# Side-chain choices for a nanobody against 6-carboxy-5,6,7,8-tetrahydropterin synthase

How can a binder cover greasy side chains while satisfying the charged groups beside them? This site on 6-carboxy-5,6,7,8-tetrahydropterin synthase from Planctomycetota mixes tryptophan, leucine and proline with acidic and basic residues across helices and loops.

Target sequence: MFTVTVQTSFTAGHQLTMPDGRVEQLHEHNWVVRSAVAAEKLDESGLVADFHWLETKIKEVVSPLDGARLEELACFEDVNASAENVAKYIYDKLEPLLPGRVKMQYVEVSEAPDCWAKYSG

Starting nanobody (VHH): QVQLVESGGGVVQPGRSLRLSCAASGFTISDYIVGWYRQAPGKQRELVAYIDGGIGFKRYADSVKGRFTISRDNSKNTMYLQMNSLKPEDTAVYYCARLLMGNGGAAYWGQGTQVTVSS

Here is the predicted structure of the unmutated complex.
């Protein structure tokens, strides 16, 4: 099994609702995304997936998030836009774009240095 | 061995429809990116449409958007091109192909099927 990983980023803001019902001030963050895919067989070019091709698909998935206030997006109406839920969103949107030979492994995201959340399906 | 076999070409009047089929053998069609190219007389072969992913994400050349629809039937290992509102400029040999990811071109080609749109 061969695995490749692409790192991308986007900028988005979010506000957390505190347990007492207060809403924190809007904060914008640079979100770093690592997306990993694998295949048992390489293609005729010797690749799991072309890195540019994969980067393009990931950018299409994250484009609705880029420049957005995450809590205002429909995909986060019923869940907080935590790093965990953002990782799951990207995973779930990217997986169906892959040809059957190429399998999702995980998505991990960071909204602050040294802090990562991973979704592995 | 990988094989791609086109069928469904012919001669039709402008404004009519044709449906091309591509039967694949030697591989599972949903495991790869597959598509249609065409080559008009005196022109280079050009990508018309392709389909990828488990749900079959589809892309089209601007010249055929809204008129052509690519599809596949995974149970028959077959890809289709529905061509509606055909124009004389659609006259070409149409090839099905298994595409390389991001590299341009194809790893495998069919033999081609002629489509002629004329009065």

Every structure here is modelled, and every verdict on binding is computed from such a model rather than measured. Each step applies its swaps to the incumbent, the best design so far. Residues belong to the binder unless marked as the target's, and numbering is sequential, with no antibody scheme.

## M101->Y

M101 in CDR3 rests against target A49, W53 and P99. Would tyrosine make binding worse or better?

Prediction: Worse. No reliable pose emerges. A rigid ring may fit poorly where methionine can bend.

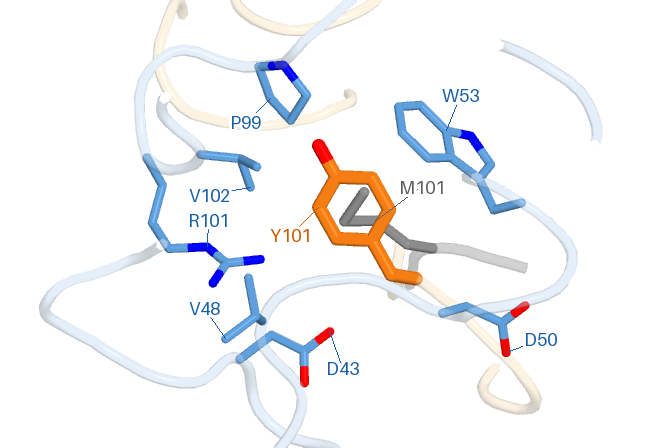
M101->Y overlaid on the incumbent's pose near target W53 and P99, with the old side chain gray, the new one orange and target residues blue. These views use one predicted model apiece and draw its polar contacts as dashes; the text counts only contacts that most of the models share.

## D31->E

D31 in CDR1 lies against target G100 and R101, sharing a backbone hydrogen bond with the latter. Does glutamate make a weaker binder?

Prediction: Yes, a weaker one. Its placement is uncertain. Charge is preserved, so the extra length is the likely problem.

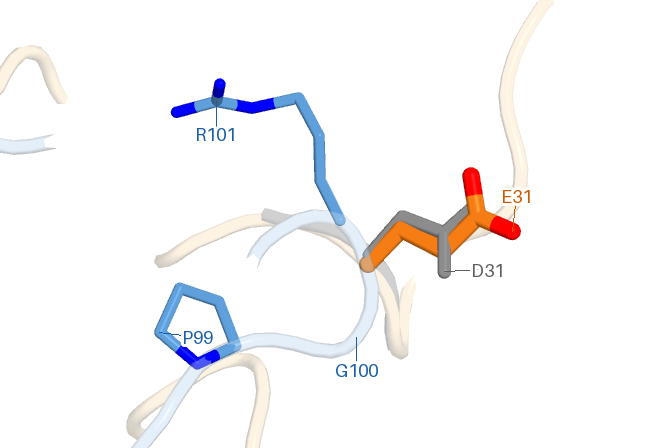
D31->E overlaid near target G100 and R101.

## L100->I

L100 in CDR3 grazes target E44 and S45. In which direction does isoleucine push binding?

Prediction: Downward. The model finds no dependable pose, and leucine's faint contacts do not explain the loss.

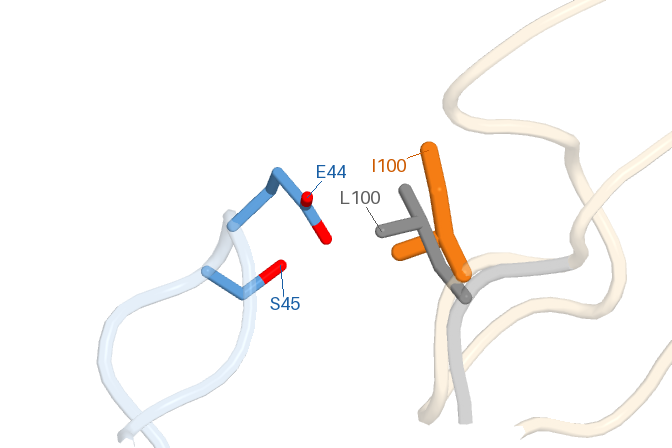
L100->I overlaid near target E44 and S45.

## F57->I/M101->Y

F57 in CDR2 leans on target L97, while M101 meets target A49, W53 and P99. How does this pair affect affinity?

Prediction: Affinity decreases. The pose is unresolved. M101->Y already loses alone, so F57->I cannot be judged here.

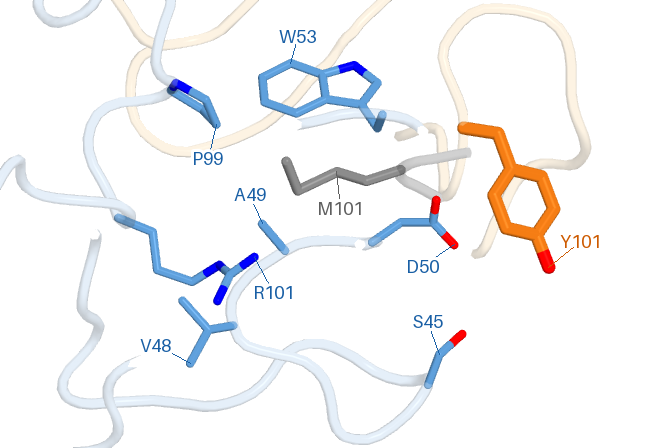
M101->Y from the paired swap, overlaid near target A49, W53 and P99.

## G53->S

G53 in CDR2 brushes the target from P96 through P99. Is serine beneficial, detrimental or neutral?

Prediction: Detrimental. No convincing complex forms in the model. Even a small side chain may crowd this spot or disfavor the loop's shape.

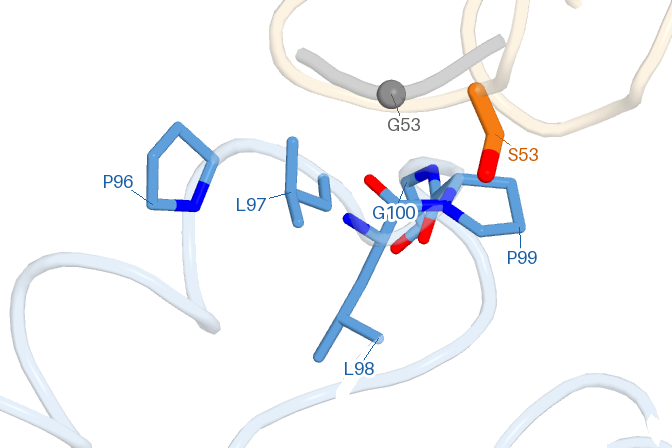
G53->S overlaid near target P96 through G100.

## G102->P/N103->G

In CDR3, G102 skims target D50 and W53, and N103 has no lasting contact. Would these swaps make binding worse or better?

Prediction: Worse. The new contacts are uncertain. Altered loop flexibility could be responsible, but neither swap is tested alone.

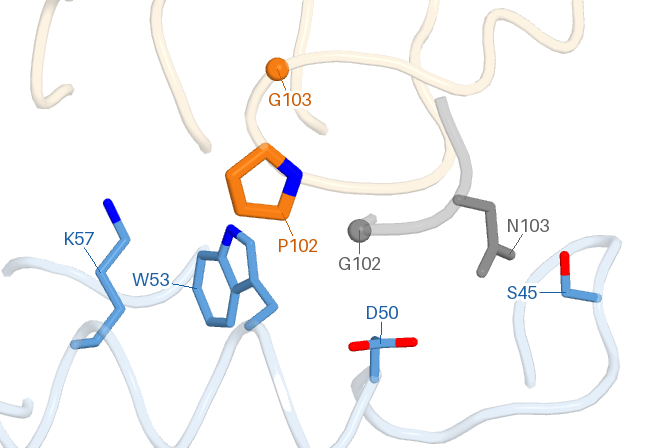
G102->P/N103->G overlaid near target D50 and W53.

## Y32->F

Y32 in CDR1 lies against target R101. Does phenylalanine weaken binding?

Prediction: Yes, it does. The variant cannot be placed reliably. Only the hydroxyl is removed, suggesting that it matters, though the contacts do not show how.

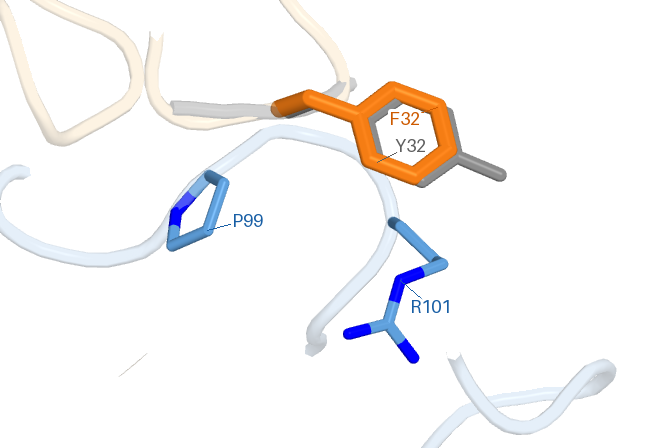
Y32->F beside target P99 and R101.

## G53->R

G53 has only glancing contact with target P96 through P99. Which way does arginine move binding?

Prediction: Downward. No clear pose results. Since serine also loses, giving up glycine is a likelier cause than adding charge.

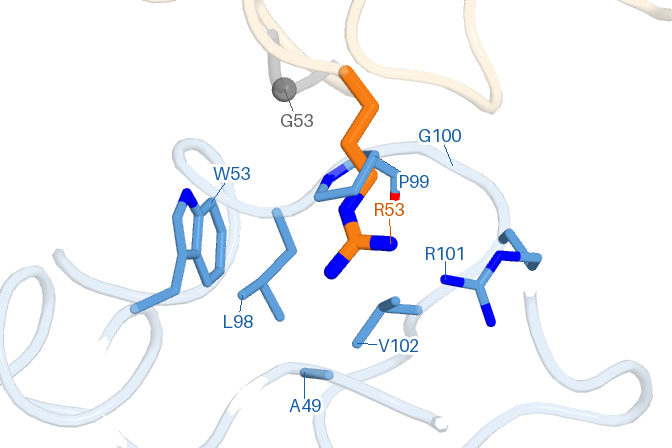
G53->R overlaid near target W53, L98 and P99.

## S30->M/F57->I

S30 in CDR1 shares a backbone hydrogen bond with target G100, and F57 touches target L97. What happens to affinity when both change?

Prediction: Affinity increases, and this variant becomes the incumbent. M30 keeps the backbone bond, and I57 still meets target L97. Isoleucine may fit that leucine more snugly, but neither swap can take sole credit.

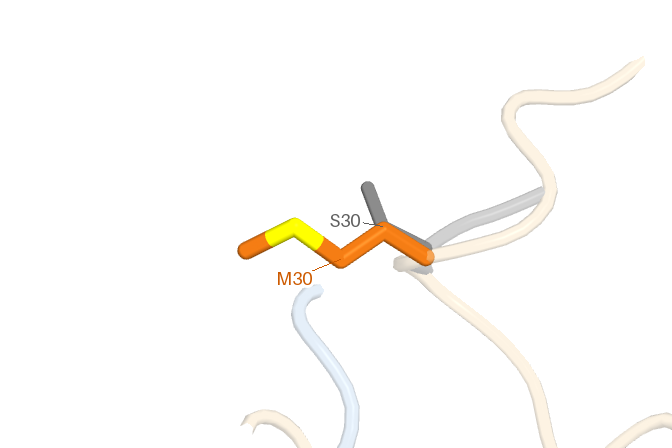
S30->M, with no target residue near enough to draw.

## D52->L

D52 in CDR2 forms a salt bridge with target K57. Which label suits leucine: beneficial, detrimental or neutral?

Prediction: Strongly detrimental. The model settles on no firm pose. Leucine cannot pair with lysine's charge, which probably explains the loss.

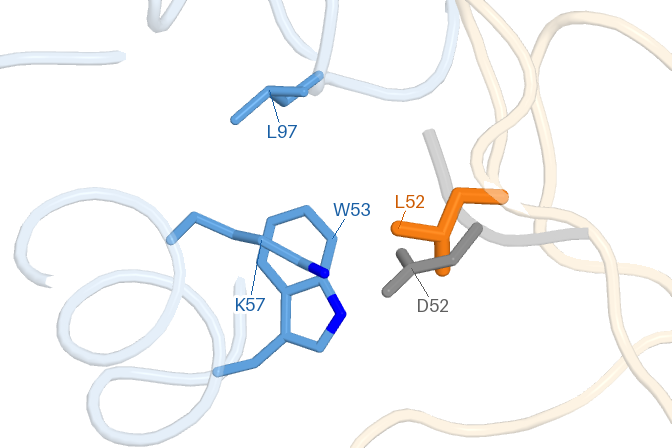
D52->L overlaid near target W53, K57 and L97.

## I33->V

I33 in CDR1 presses against target W53. Would valine bind worse or better?

Prediction: Much worse. Its pose is doubtful. Valine is one carbon smaller and may fall short of the tryptophan ring.

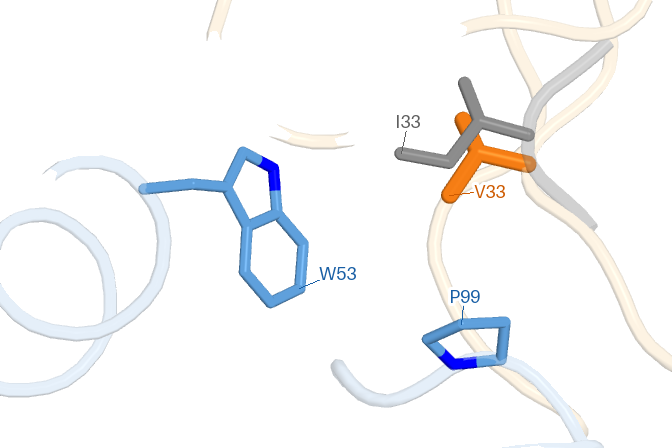
I33->V beside target W53 and P99.

## G53->L/R98->Q

G53 skirts target P96 through P99, while R98 in CDR3 makes a salt bridge with target E44. Do these swaps give a weaker binder?

Prediction: Yes, far weaker. No trustworthy pose appears. Crowding at position 53 and the missing charge at 98 are both plausible causes, and this step cannot separate them.

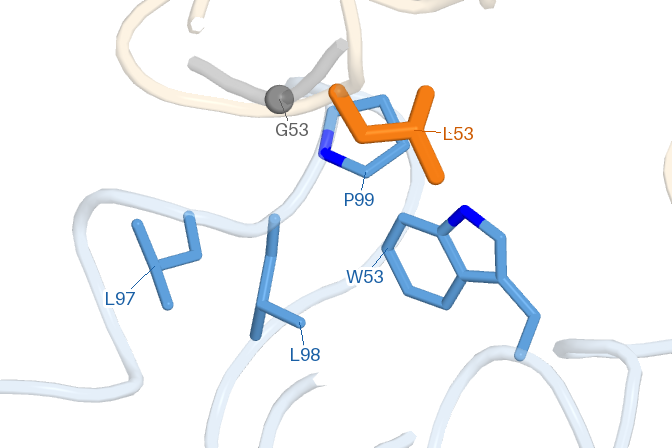
G53->L overlaid near target W53, L97, L98 and P99.

## G54->T

G54 in CDR2 hydrogen-bonds backbone to backbone with target P96 and L98. In which direction does threonine push binding?

Prediction: Sharply upward, so the incumbent now carries T54. It keeps those bonds and adds a side-chain hydrogen bond to the backbone of target P96, which likely steadies the loop. Binder R59 also no longer sits close to target K57, perhaps easing repulsion between positive charges.

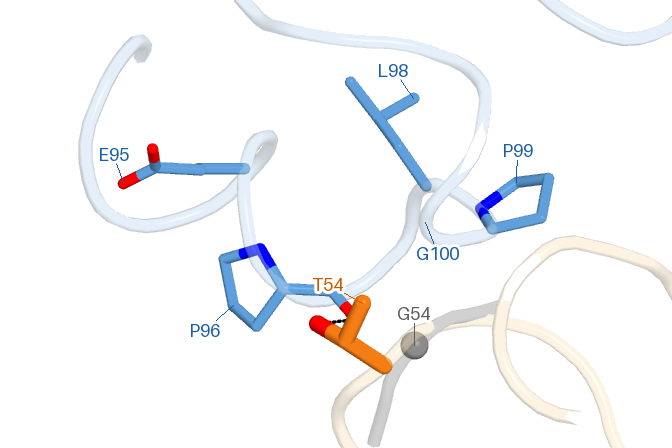
G54->T beside target E95, P96 and L98.

## M101->Y alongside M30, T54 and I57

M101 still nestles against target A49, W53 and P99. How does tyrosine affect affinity in this setting?

Prediction: Affinity decreases greatly. The pose is again unresolved, suggesting that the swaps elsewhere do not help the ring fit.

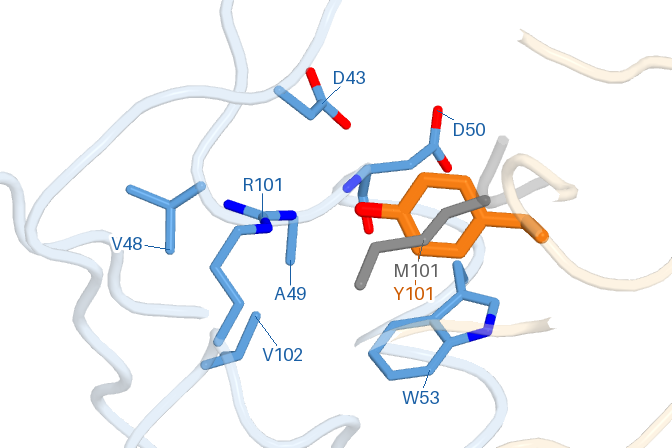
M101->Y overlaid near target A49, D50 and W53.

## G53->Y

G53 lightly touches target P96 through P99. Is tyrosine beneficial, detrimental or neutral?

Prediction: Highly detrimental. The variant has no secure placement. Small, charged and aromatic replacements all lose, pointing to a need for glycine's compactness or backbone freedom.

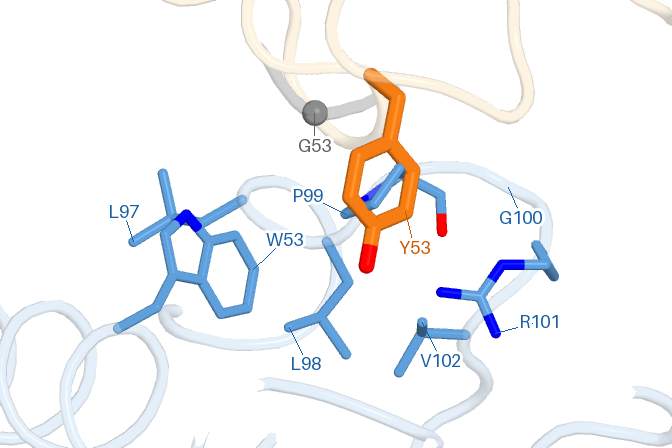
G53->Y overlaid near target W53 and L97 through V102.

## Y32->K

The ring of Y32 rests on target R101. Would lysine make binding worse or better?

Prediction: Far worse. No reliable contacts can be assigned. Lysine may repel the arginine, but neutral phenylalanine also loses, so tyrosine itself seems to matter.

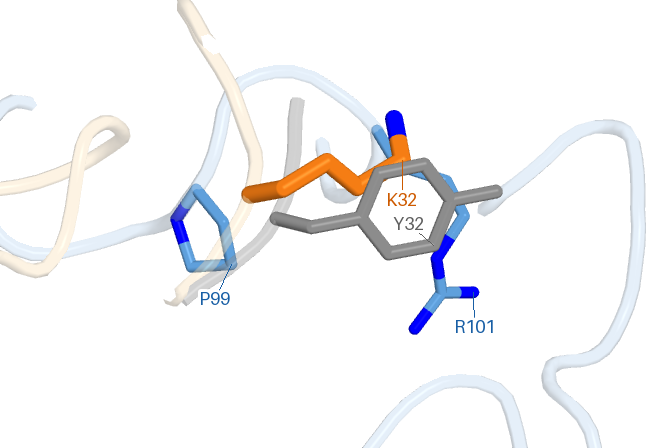
Y32->K overlaid near target P99 and R101.

## D31->P

D31 touches target G100 and R101, with a backbone hydrogen bond to the arginine. Does proline weaken binding?

Prediction: Yes, greatly. The pose becomes uncertain. Proline restricts the backbone and lacks an amide hydrogen. Together with the glutamate result, this suggests a position sensitive to geometry.

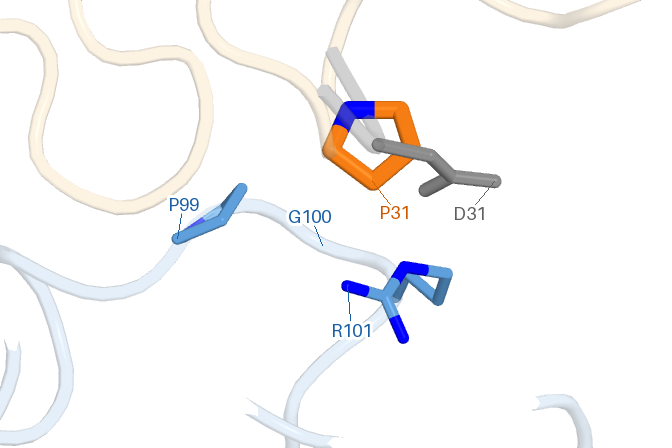
D31->P overlaid near target G100 and R101.

## M30->L

M30 meets target G100 through a backbone hydrogen bond. Which way does leucine move binding?

Prediction: Nowhere; it stays about level, and the incumbent keeps M30. L30 makes the same bond, probably because a main-chain contact depends little on which of these side chains is present.

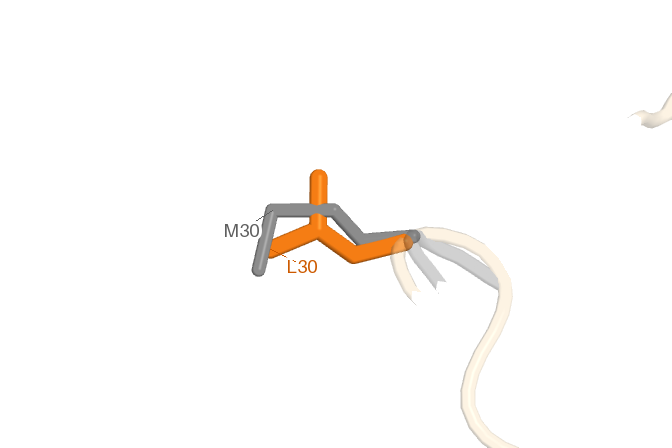
M30->L, with no target residue near enough to draw.

## T54->D

T54 bonds through its backbone to target P96 and L98, and through its hydroxyl to the backbone of target P96. What does aspartate do to affinity?

Prediction: Affinity decreases steeply, so T54 stays. D54 keeps the backbone bonds and touches target P96, but the side-chain hydrogen bond is gone. A carboxylate cannot donate to a backbone carbonyl, so aspartate, like glycine, probably lacks the side-chain donor this spot rewards.

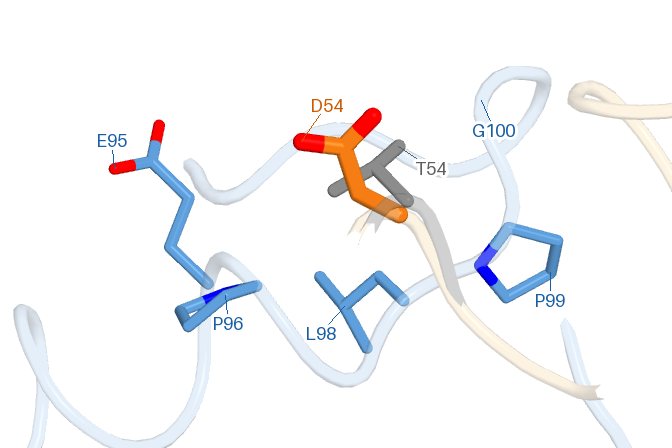
T54->D beside target E95, P96 and L98.

## What this target wants from a binder

The best design in the series carries S30->M/G54->T/F57->I. It is predicted to bind far better than the start, with moderate confidence in the modelled interface.

Final sequence: QVQLVESGGGVVQPGRSLRLSCAASGFTIMDYIVGWYRQAPGKQRELVAYIDGTIGIKRYADSVKGRFTISRDNSKNTMYLQMNSLKPEDTAVYYCARLLMGNGGAAYWGQGTQVTVSS

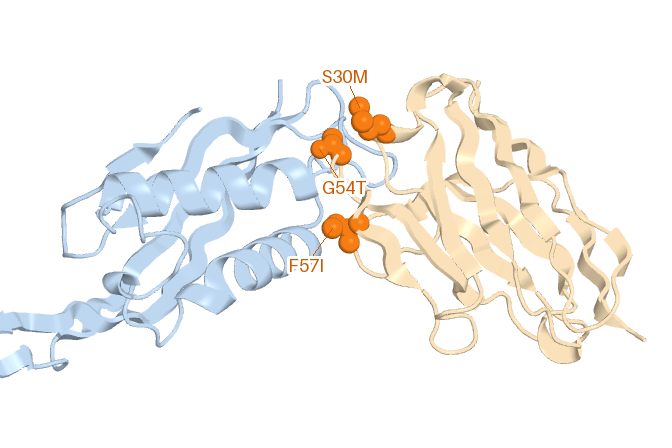
The final complex, with the target pale blue, the binder pale orange and the side chains from S30->M/G54->T/F57->I as orange spheres.

The predictions favor hydrogen bonds along the target's backbone from P96 to R101. T54 engages target P96 and L98 and supplies a hydroxyl donor. The backbones of I55, M30 and D31 bond to target P96, G100 and R101, respectively. Position 30 accepts methionine or leucine about equally.

They also favor closely fitted aliphatic side chains on the nonpolar patch: I33 on target W53, I55 on target P96, I57 on target L97, and flexible M101 among target A49, W53 and P99.

Around that patch, the preferred design matches the target's charged groups. D52 pairs with target K57 and hydrogen-bonds to target W53. R98 pairs with target E44, which also touches A107 and hydrogen-bonds with Y108. Y32 lies against target R101.

The predictions disfavor every tested replacement of G53, as well as shortening I33, making D52 hydrophobic, placing aspartate at 54 or putting tyrosine at 101. The tested changes at 100, 102 and 103 also belong to losing variants. Even the conservative D31->E and Y32->F lower predicted binding, so chemical similarity alone is a poor guide at this site.